# Substitutions in an antibody Fv against a Sesamum pectinesterase inhibitor domain-containing protein

Target, the pectinesterase inhibitor domain-containing protein from Sesamum: MFVLFTFLWLSSLVCRCSSLTITSSTLIIRDDVKAAQSSSSSSSSSSDLIQSICSQTQNRGYCQQFLQQLYRPGESLGDLGQSAFDSVSKLIFFTYDEIHVREVGSSINDPVLNKIYHKCGGQYTAAINALNKAKAFLKSGDYGKLPNLVSLALNQPPLCDSNFTPPTQEPAEIKKLNNQARDDCAILFAISNRLASGKNL

Starting Fv, with its heavy chain (HC) and light chain (LC) each numbered sequentially: VH: QVQLQESGPGLVKPSETLSLTCSVSGGSIRGHYWTWIRQPPGKGLEWVGYIFYNGYADYNPSLKSRITISVAPSKNHFSLELTSMTAADTAVYYCARLSRDPGRPLDYWGQGTLVTVSS VL: DIVMTQSPVSLPVTPGEPASISCNSSQSLLDSDGKNYLDWYLQKPGQSPKLMIYLASKRAFGVPDRFSGSGSGTDFTLKISRVEAEDVGVYYCMQRLLTPRTFGPGTRVDIK

Predicted starting complex, target first:
């Protein structure tokens, strides 16, 4: 009997709509103030899972808040993975759209920035395509395909960062979005490796 | 022409949850960013947060943990939930559209709806 | 967060006279595209805010020539060359370089 039983042990928040928004700079955790604590052994098990996943990321605090906001008691690692992929995909497409708007806006008056945004647009397109393929394999349970696809997506935000070479400075909002996209994809990579290894006993 | 209209209760009891809806007409919710802004009586404007039509949202940290913004593209609506209301949350609440064009920030505003928190 | 300040708090004016409102930001609003991400809104009594100036100096559609915006980096100015009675209300600057977006505290323009 190999059931990974994880509970989100939060004393403050139950998130319903905020699962659509947990990848932003604001991590929103909502719960019912009167909600009683669930069983202690279940809480310990869910904390261990999230901690184990996040130990594979550079920004462990961000990862813990990200997963705690998503996780619902009784969900499998695959269900958590689906929620995480959906959330990260929203950020990736949001960032792609912002880059596209800036590419269009630079097309007449700033050919250097236009070329940079064009490259970033191609890189985020590759990330979107990789994540869409990964989501399909996640849904079908073909977990072995996930790590390579997520790694492809994870590599794109740093490539967009690197397109900005002196004297051209990276816009502050683009740098913020690239950093968040990288951190989010790193969480997906940690989940993907765990799913592919079969360590959800 | 795009028009925005806020709807919801004008009176909320302390500790209850505010729920507001912004209805969009004369244009589509798709492809745009949708914003909530509030103004306490006699005070200035405070940005609450925004949502992209795909569901990606970003919130003012000062309202952290109490706020959820949602979007329903098929109904051409977006909404605000603010939990644990206090007298400090009494304000006129505006919905607004962020222009996609680089030169057009908050280009369409609703008329605003007053929300009073009273015991 | 980018803190926005405005001066004066209140500006009594006589119709036909010029008016000038200052806005200051705690960090530069000039982005790598050479644009300043600073907007001006007017809230007339009993109304919702309306966009007047965007990107520091560009007039929004339907805004009269008597309104102009200037400045760069951290210091910005809205000028009204000849104030009219319809120009009364509270003027807010807002930065949209970074989230959270932040407004100045407002400048009230009233007829003397």
């Amino acid at each position: 009997m190999f059931v990974l039983f994880t509970f989100l042990w939060l004393s403050s928040l139950v998130c319903r709509c905020s699962s659509l928004t947990i990848t932003s700079s604001t991590l929103i955790i909502r719960d019912d103030v009167k909600a009683a604590q669930s069983s202690s052994s279940s809480s310990s098990s869910s904390s261990d899972l999230i901690q184990s996943i996040c130990s594979q990321t550079q920004n462990r605090g961000y990862c813990q808040q990200f997963l705690q906001q998503l996780y619902r008691p009784g969900e499998s690692l695959g269900d958590l993975g689906q929620s995480a992929f959906d959330s990260v995909s929203k950020l990736i497409f949001f960032t792609y759209d912002e880059i596209h708007v800036r590419e269009v806006g630079s097309s007449i008056n700033d050919p250097v920035l236009n070329k940079i945004y064009h490259k970033c647009g191609g890189q985020y397109t590759a990330a979107i395509n990789a994540l869409n393929k990964a989501k399909a394999f996640l849904k079908s349970g073909d977990y072995g395909k996930l790590p390579n696809l997520v790694s492809l997506a994870l590599n794109q935000p740093p490539l967009c960062d690197s397109n900005f070479t002196p004297p051209t400075q990276e816009p502050a909002e683009i740098k913020k979005l690239n950093n968040q996209a990288r951190d989010d994809c790193a969480i997906l990579f940690a989940i993907s490796n765990r799913l592919a290894s079969g360590k959800n006993l | 022409q795009v028009q925005l209209q806020e709807s919801g209760p004008g009176l909320v009891k302390p500790s209850e949850t505010l729920s507001l809806t912004c209805s969009v007409s004369g244009g589509s919710i798709r492809g745009h960013y949708w914003t909530w802004i509030r103004q306490p009586p006699g005070k200035g404007l405070e940005w609450v947060g925004y949502i992209f039509y795909n569901g990606y949202a970003d919130y003012n940290p000062s309202l952290k943990s109490r706020i959820t913004i949602s979007v329903a593209p098929s109904k051409n609506h977006f909404s605000l939930e603010l939990t644990s209301m206090t007298a400090a949350d009494t304000a006129v609440y505006y919905c607004a559209r962020l222009s996609r064009d680089p030169g057009r920030p908050l280009d369409y505003w609703g008329q605003g709806t007053l929300v009073t928190v009273s015991s | 967060d980018i803190v926005m300040t405005q001066s004066p708090v209140s500006l009594p004016v006589t119709p036909g006279e010029p008016a000038s409102i200052s806005c200051n930001s705690s960090q530069s609003l000039l982005d790598s595209d050479g644009k300043n991400y600073l907007d001006w809104y007017l809230q007339k009594p009993g109304q919702s805010p309306k966009l007047m100036i965007y990107l520091a100096s560009k007039r929004a559609f339907g805004v009269p020539d008597r309104f102009s915006g200037s400045g760069s980096g951290t210091d910005f100015t809205l000028k009204i060359s000849r104030v009219e009675a319809e120009d009364v209300g509270v003027y807010y600057c807002m930065q949209r370089l970074l989230t959270p977006r932040t407004f100045g505290p407002g400048t009230r323009v009233d007829i003397k």

All structures here are models, and every statement about binding is a prediction drawn from them, not a measurement.

## Trial 1: HC D58N

With HC D58N in CDR-H2, predicted affinity holds about level with the starting design, which remains the template, the best design so far. Asp58 forms a salt bridge with target Lys176, whereas neutral Asn makes no lasting contact. As the pose shifts, LC Thr99 loses its hydrogen bond to the same lysine, and HC Tyr53 settles against target Phe93. That packing may offset the polar losses.

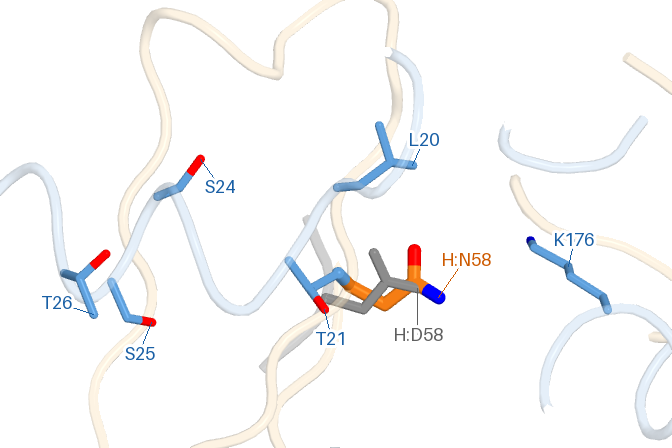
HC D58N near target Thr26 and Lys176, with the old side chain gray, the new one orange and target residues blue. Each close-up shows one of several predicted models, with close polar atoms joined by dashes; the text counts only contacts that most of the models share.

## Trial 2: HC N54E

HC N54E scores far below the template. In CDR-H2, Asn54 rests against target Lys90 and hydrogen-bonds to its backbone. Glu might seem a natural partner for a lysine, but it is longer and cannot donate a hydrogen bond to a backbone carbonyl. The variant has no reliable pose, so this explanation is tentative.

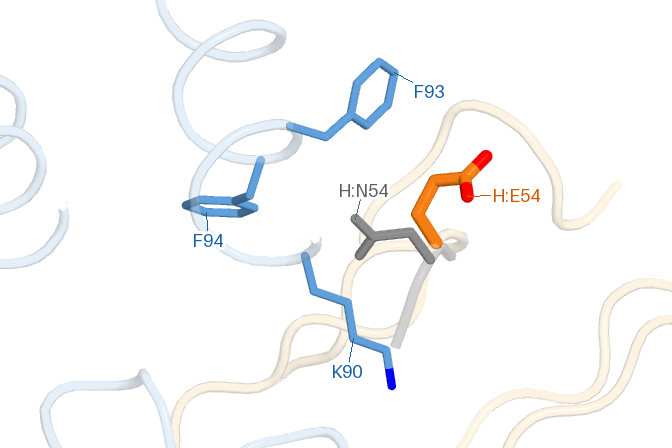
HC N54E laid onto the template's pose, with target Lys90, Phe93 and Phe94.

## Trial 3: LC R101Y

LC R101Y leaves predicted affinity essentially unchanged, and the template stays. Neither Arg nor Tyr at this CDR-L3 position keeps a steady hold on the target. The pose moves so that LC Leu98 packs against target Lys176 and LC Thr99 adds a backbone hydrogen bond to it, without net benefit.

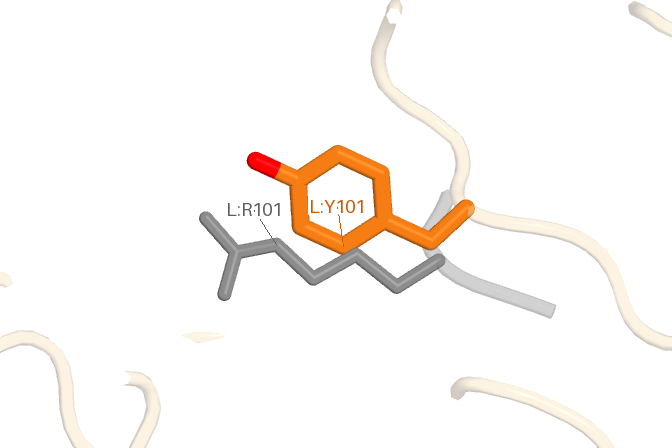
LC R101Y, with no target residue near enough to draw.

## Trial 4: LC D33Y

Predicted affinity falls sharply with LC D33Y. Asp33, in CDR-L1, only grazes target Leu113, and the variant cannot be placed with confidence. The ring may crowd a loop whose Asp31 and Ser32 lie against target Pro171 and Gln169, or the negative charge may matter near target Arg102.

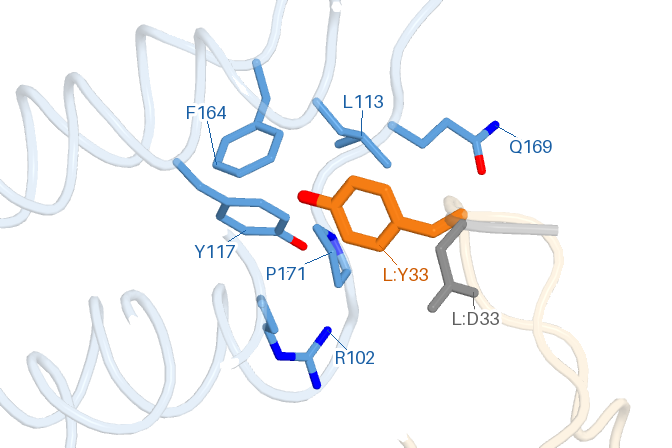
LC D33Y laid onto the template's pose, with target residues including Arg102, Leu113, Gln169 and Pro171.

## Trial 5: HC F52W

HC F52W brings a large drop in predicted affinity. Phe52 of CDR-H2 lies across target Phe93, Phe94 and Asp97. Trp keeps the latter two in a shifted pose but loses Phe93. Aromatic character alone is evidently not enough, and the broader indole probably fits this helical surface less well.

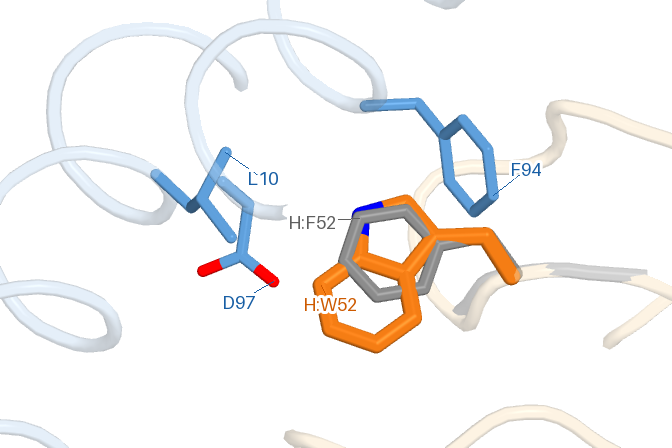
HC F52W with target Phe94 and Asp97, the old binder laid onto the new pose.

## Trial 6: HC Y53L

The HC Y53L variant scores below the template. Tyr53 in CDR-H2 just brushes target Phe93, while Leu has no persistent contact and the pose changes. So light a touch hardly explains the loss, though the ring may also support the loop between HC Phe52 and Asn54.

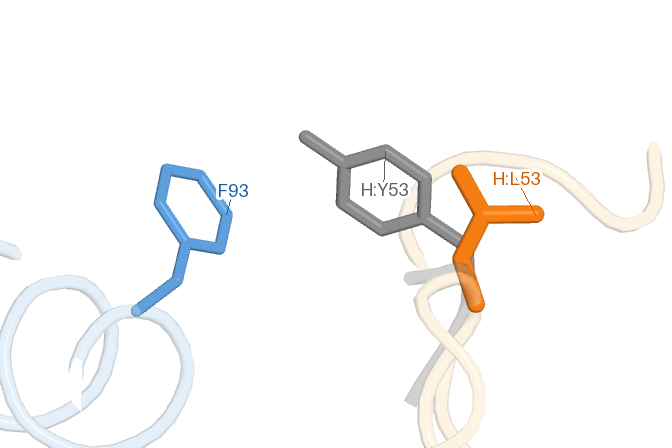
HC Y53L beside target Phe93.

## Trial 7: HC R100W

Under HC R100W, predicted affinity falls steeply. Arg100 of CDR-H3 pairs with target Asp97 in a salt bridge, whereas Trp merely skims target Glu98. The shifted pose brings LC Leu97 onto target Ala172 and gives LC Thr99 a backbone hydrogen bond to target Lys176, but these do not compensate. This acidic patch appears to suit a flexible cation better than a bulky neutral ring.

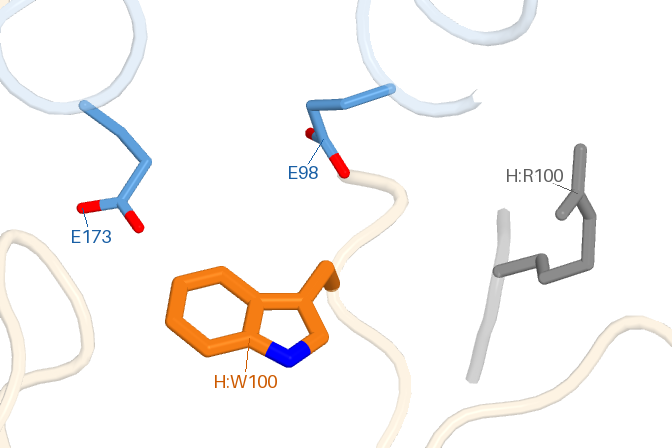
HC R100W with target Glu98 and Glu173, the old binder laid onto the new pose.

## Trial 8: HC L98Q

Predicted affinity rises with HC L98Q, and the variant becomes the template. Position 98 sits at the base of CDR-H3, where neither Leu nor Gln steadily touches the target, so direct contacts do not explain the gain. The pose does shift, and the polar amide may change how the loop sits or how the two chains meet.

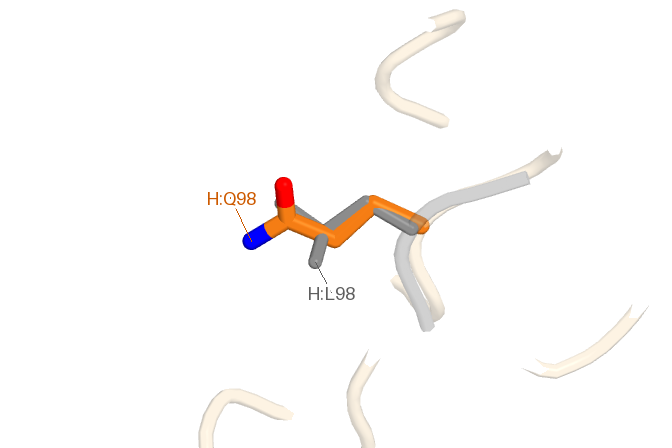
HC L98Q, with no target residue within drawing distance.

## Trial 9: LC T99N

LC T99N scores below the template, which now carries HC Gln98. Thr99 in CDR-L3 hydrogen-bonds to target Lys176. Asn is also polar but makes no stable contact, and neighbouring LC Leu98 slips off target Ala172 as the pose moves. The short, branched hydroxyl side chain seems to have the better geometry here.

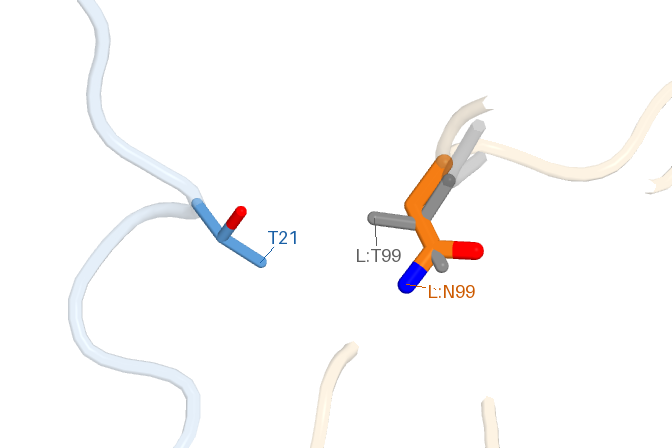
LC T99N with target Thr21, the old binder laid onto the new pose.

## Trial 10: HC F52Q

With HC F52Q, predicted affinity falls. Gln still packs against target Phe94 and now hydrogen-bonds to target Asp97, but it gives up target Phe93, which HC Asn54 picks up in the shifted pose. Both Trp and Gln lose direct contact with Phe93 and both do worse, suggesting that a phenyl ring best spans the target's aromatic pair.

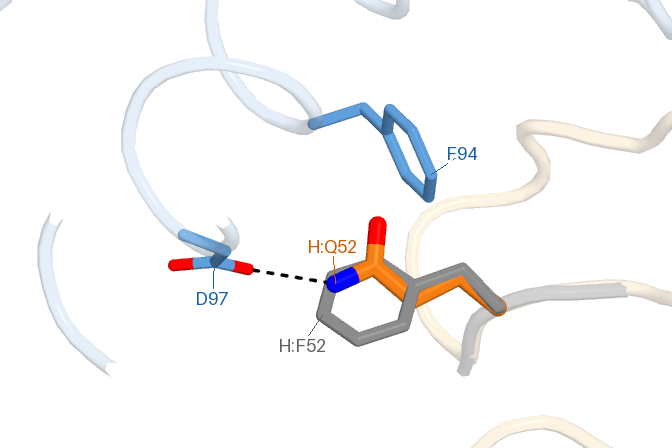
HC F52Q with target Phe94 and Asp97, the old binder laid onto the new pose.

## Trial 11: HC Y56N

HC Y56N lands far below the template in predicted affinity. Tyr56 of CDR-H2 packs against target Lys90, Leu91 and Phe94 and hydrogen-bonds to target Gln180. In an altered pose, Asn touches the same packing partners but loses Gln180. The small amide probably also covers much less of this nonpolar surface than the ring does.

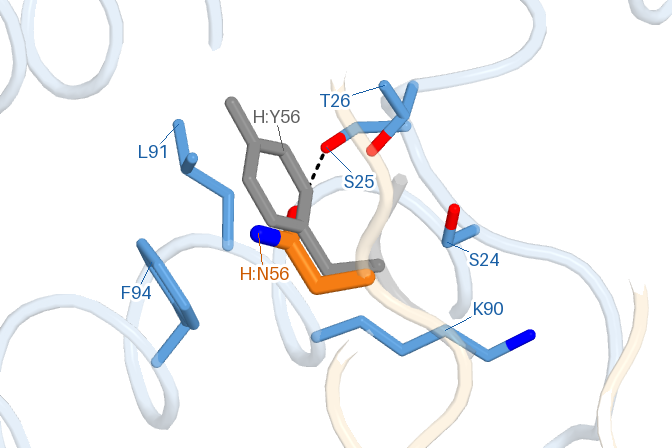
HC Y56N with target residues including Lys90, Leu91 and Phe94, the old binder laid onto the new pose.

## Trial 12: HC Y56S

Predicted affinity falls heavily with HC Y56S, and no dependable pose emerges. Ser keeps a hydroxyl but lacks the ring that covers target Leu91 and Phe94 and carries that hydroxyl out to target Gln180. Together with Asn, it suggests that this position needs both bulk and reach.

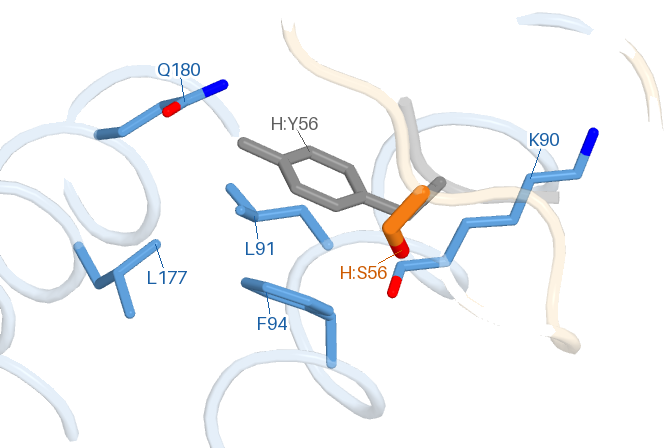
HC Y56S laid onto the template's pose, with target Lys90, Leu91, Phe94, Leu177 and Gln180.

## Trial 13: LC L98F

LC L98F scores about even with the template and is not carried forward. Leu98 in CDR-L3 packs against target Ala172, while the larger Phe finds no steady partner. In the shifted pose, LC Asp33 gains a salt bridge with target Arg102, which may balance the lost packing.

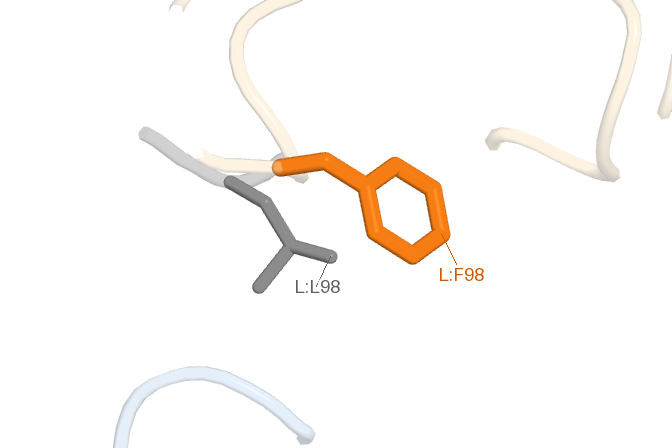
LC L98F, the old binder laid onto the new pose, with no target residue close enough to show.

## Trial 14: HC P105A

HC P105A scores above the template and is kept. Neither Pro nor Ala at this CDR-H3 position makes a lasting target contact, but the pose shifts and HC Asn54 gains packing against target Phe93. Removing the proline ring frees the backbone, which may let the loop settle more favorably.

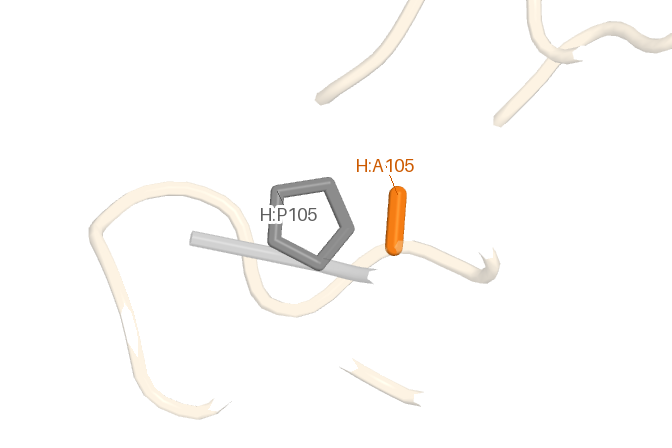
HC P105A, with no target residue near enough to draw.

## The final design: HC L98Q/P105A

The best design carries HC L98Q/P105A: VH: QVQLQESGPGLVKPSETLSLTCSVSGGSIRGHYWTWIRQPPGKGLEWVGYIFYNGYADYNPSLKSRITISVAPSKNHFSLELTSMTAADTAVYYCARQSRDPGRALDYWGQGTLVTVSS VL: DIVMTQSPVSLPVTPGEPASISCNSSQSLLDSDGKNYLDWYLQKPGQSPKLMIYLASKRAFGVPDRFSGSGSGTDFTLKISRVEAEDVGVYYCMQRLLTPRTFGPGTRVDIK

Its predicted affinity is far above that of the starting design, and its interface is modelled with confidence. Both substitutions appear to act indirectly. Compared with the start, HC Arg104 now forms a salt bridge with target Glu98, though it also lies near the like charge of target Arg102. LC Arg101 pairs with target Glu173, and LC Leu97 and Leu98 pack against target Ala172.

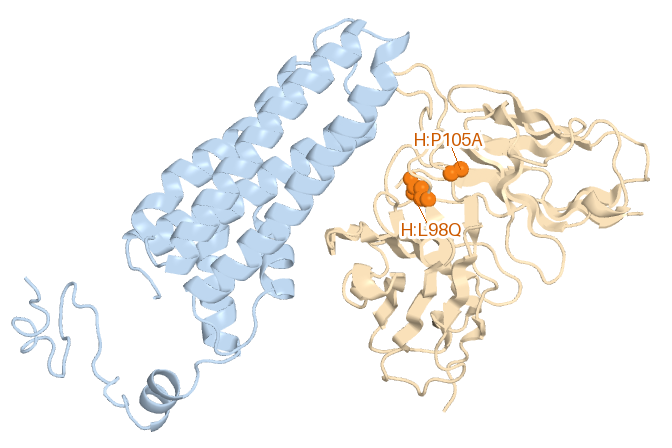
The final complex, with the target pale blue, the binder pale orange and the substituted side chains as orange spheres.

## What this target wants from a binder

The predictions favor aromatic cover for the target helix bearing Lys90, Leu91, Phe93 and Phe94. HC Tyr33, Tyr50, Phe52 and Tyr56 converge on Phe94, with Phe preferred at 52 and the long reach of Tyr at 56. Beside them, the models prefer Tyr at HC 53 and the neutral Asn at HC 54, which bonds to the target backbone.

Target Asp97 and Glu98 are met by positive charge from HC Arg100 and Arg104. Around target Ala172 and Lys176, the models favor the LC leucines and the hydroxyl of LC Thr99, while the salt bridge from HC Asp58 appears dispensable in the starting design.

The predictions argue against extra bulk at HC 52 or LC 33, small polar residues at HC 56, Glu at HC 54, Asn at LC 99, and trading HC Arg100 for a neutral ring. They favor keeping these contacts and adjusting CDR-H3 residues that do not themselves grip the target, as with HC Gln98 and Ala105.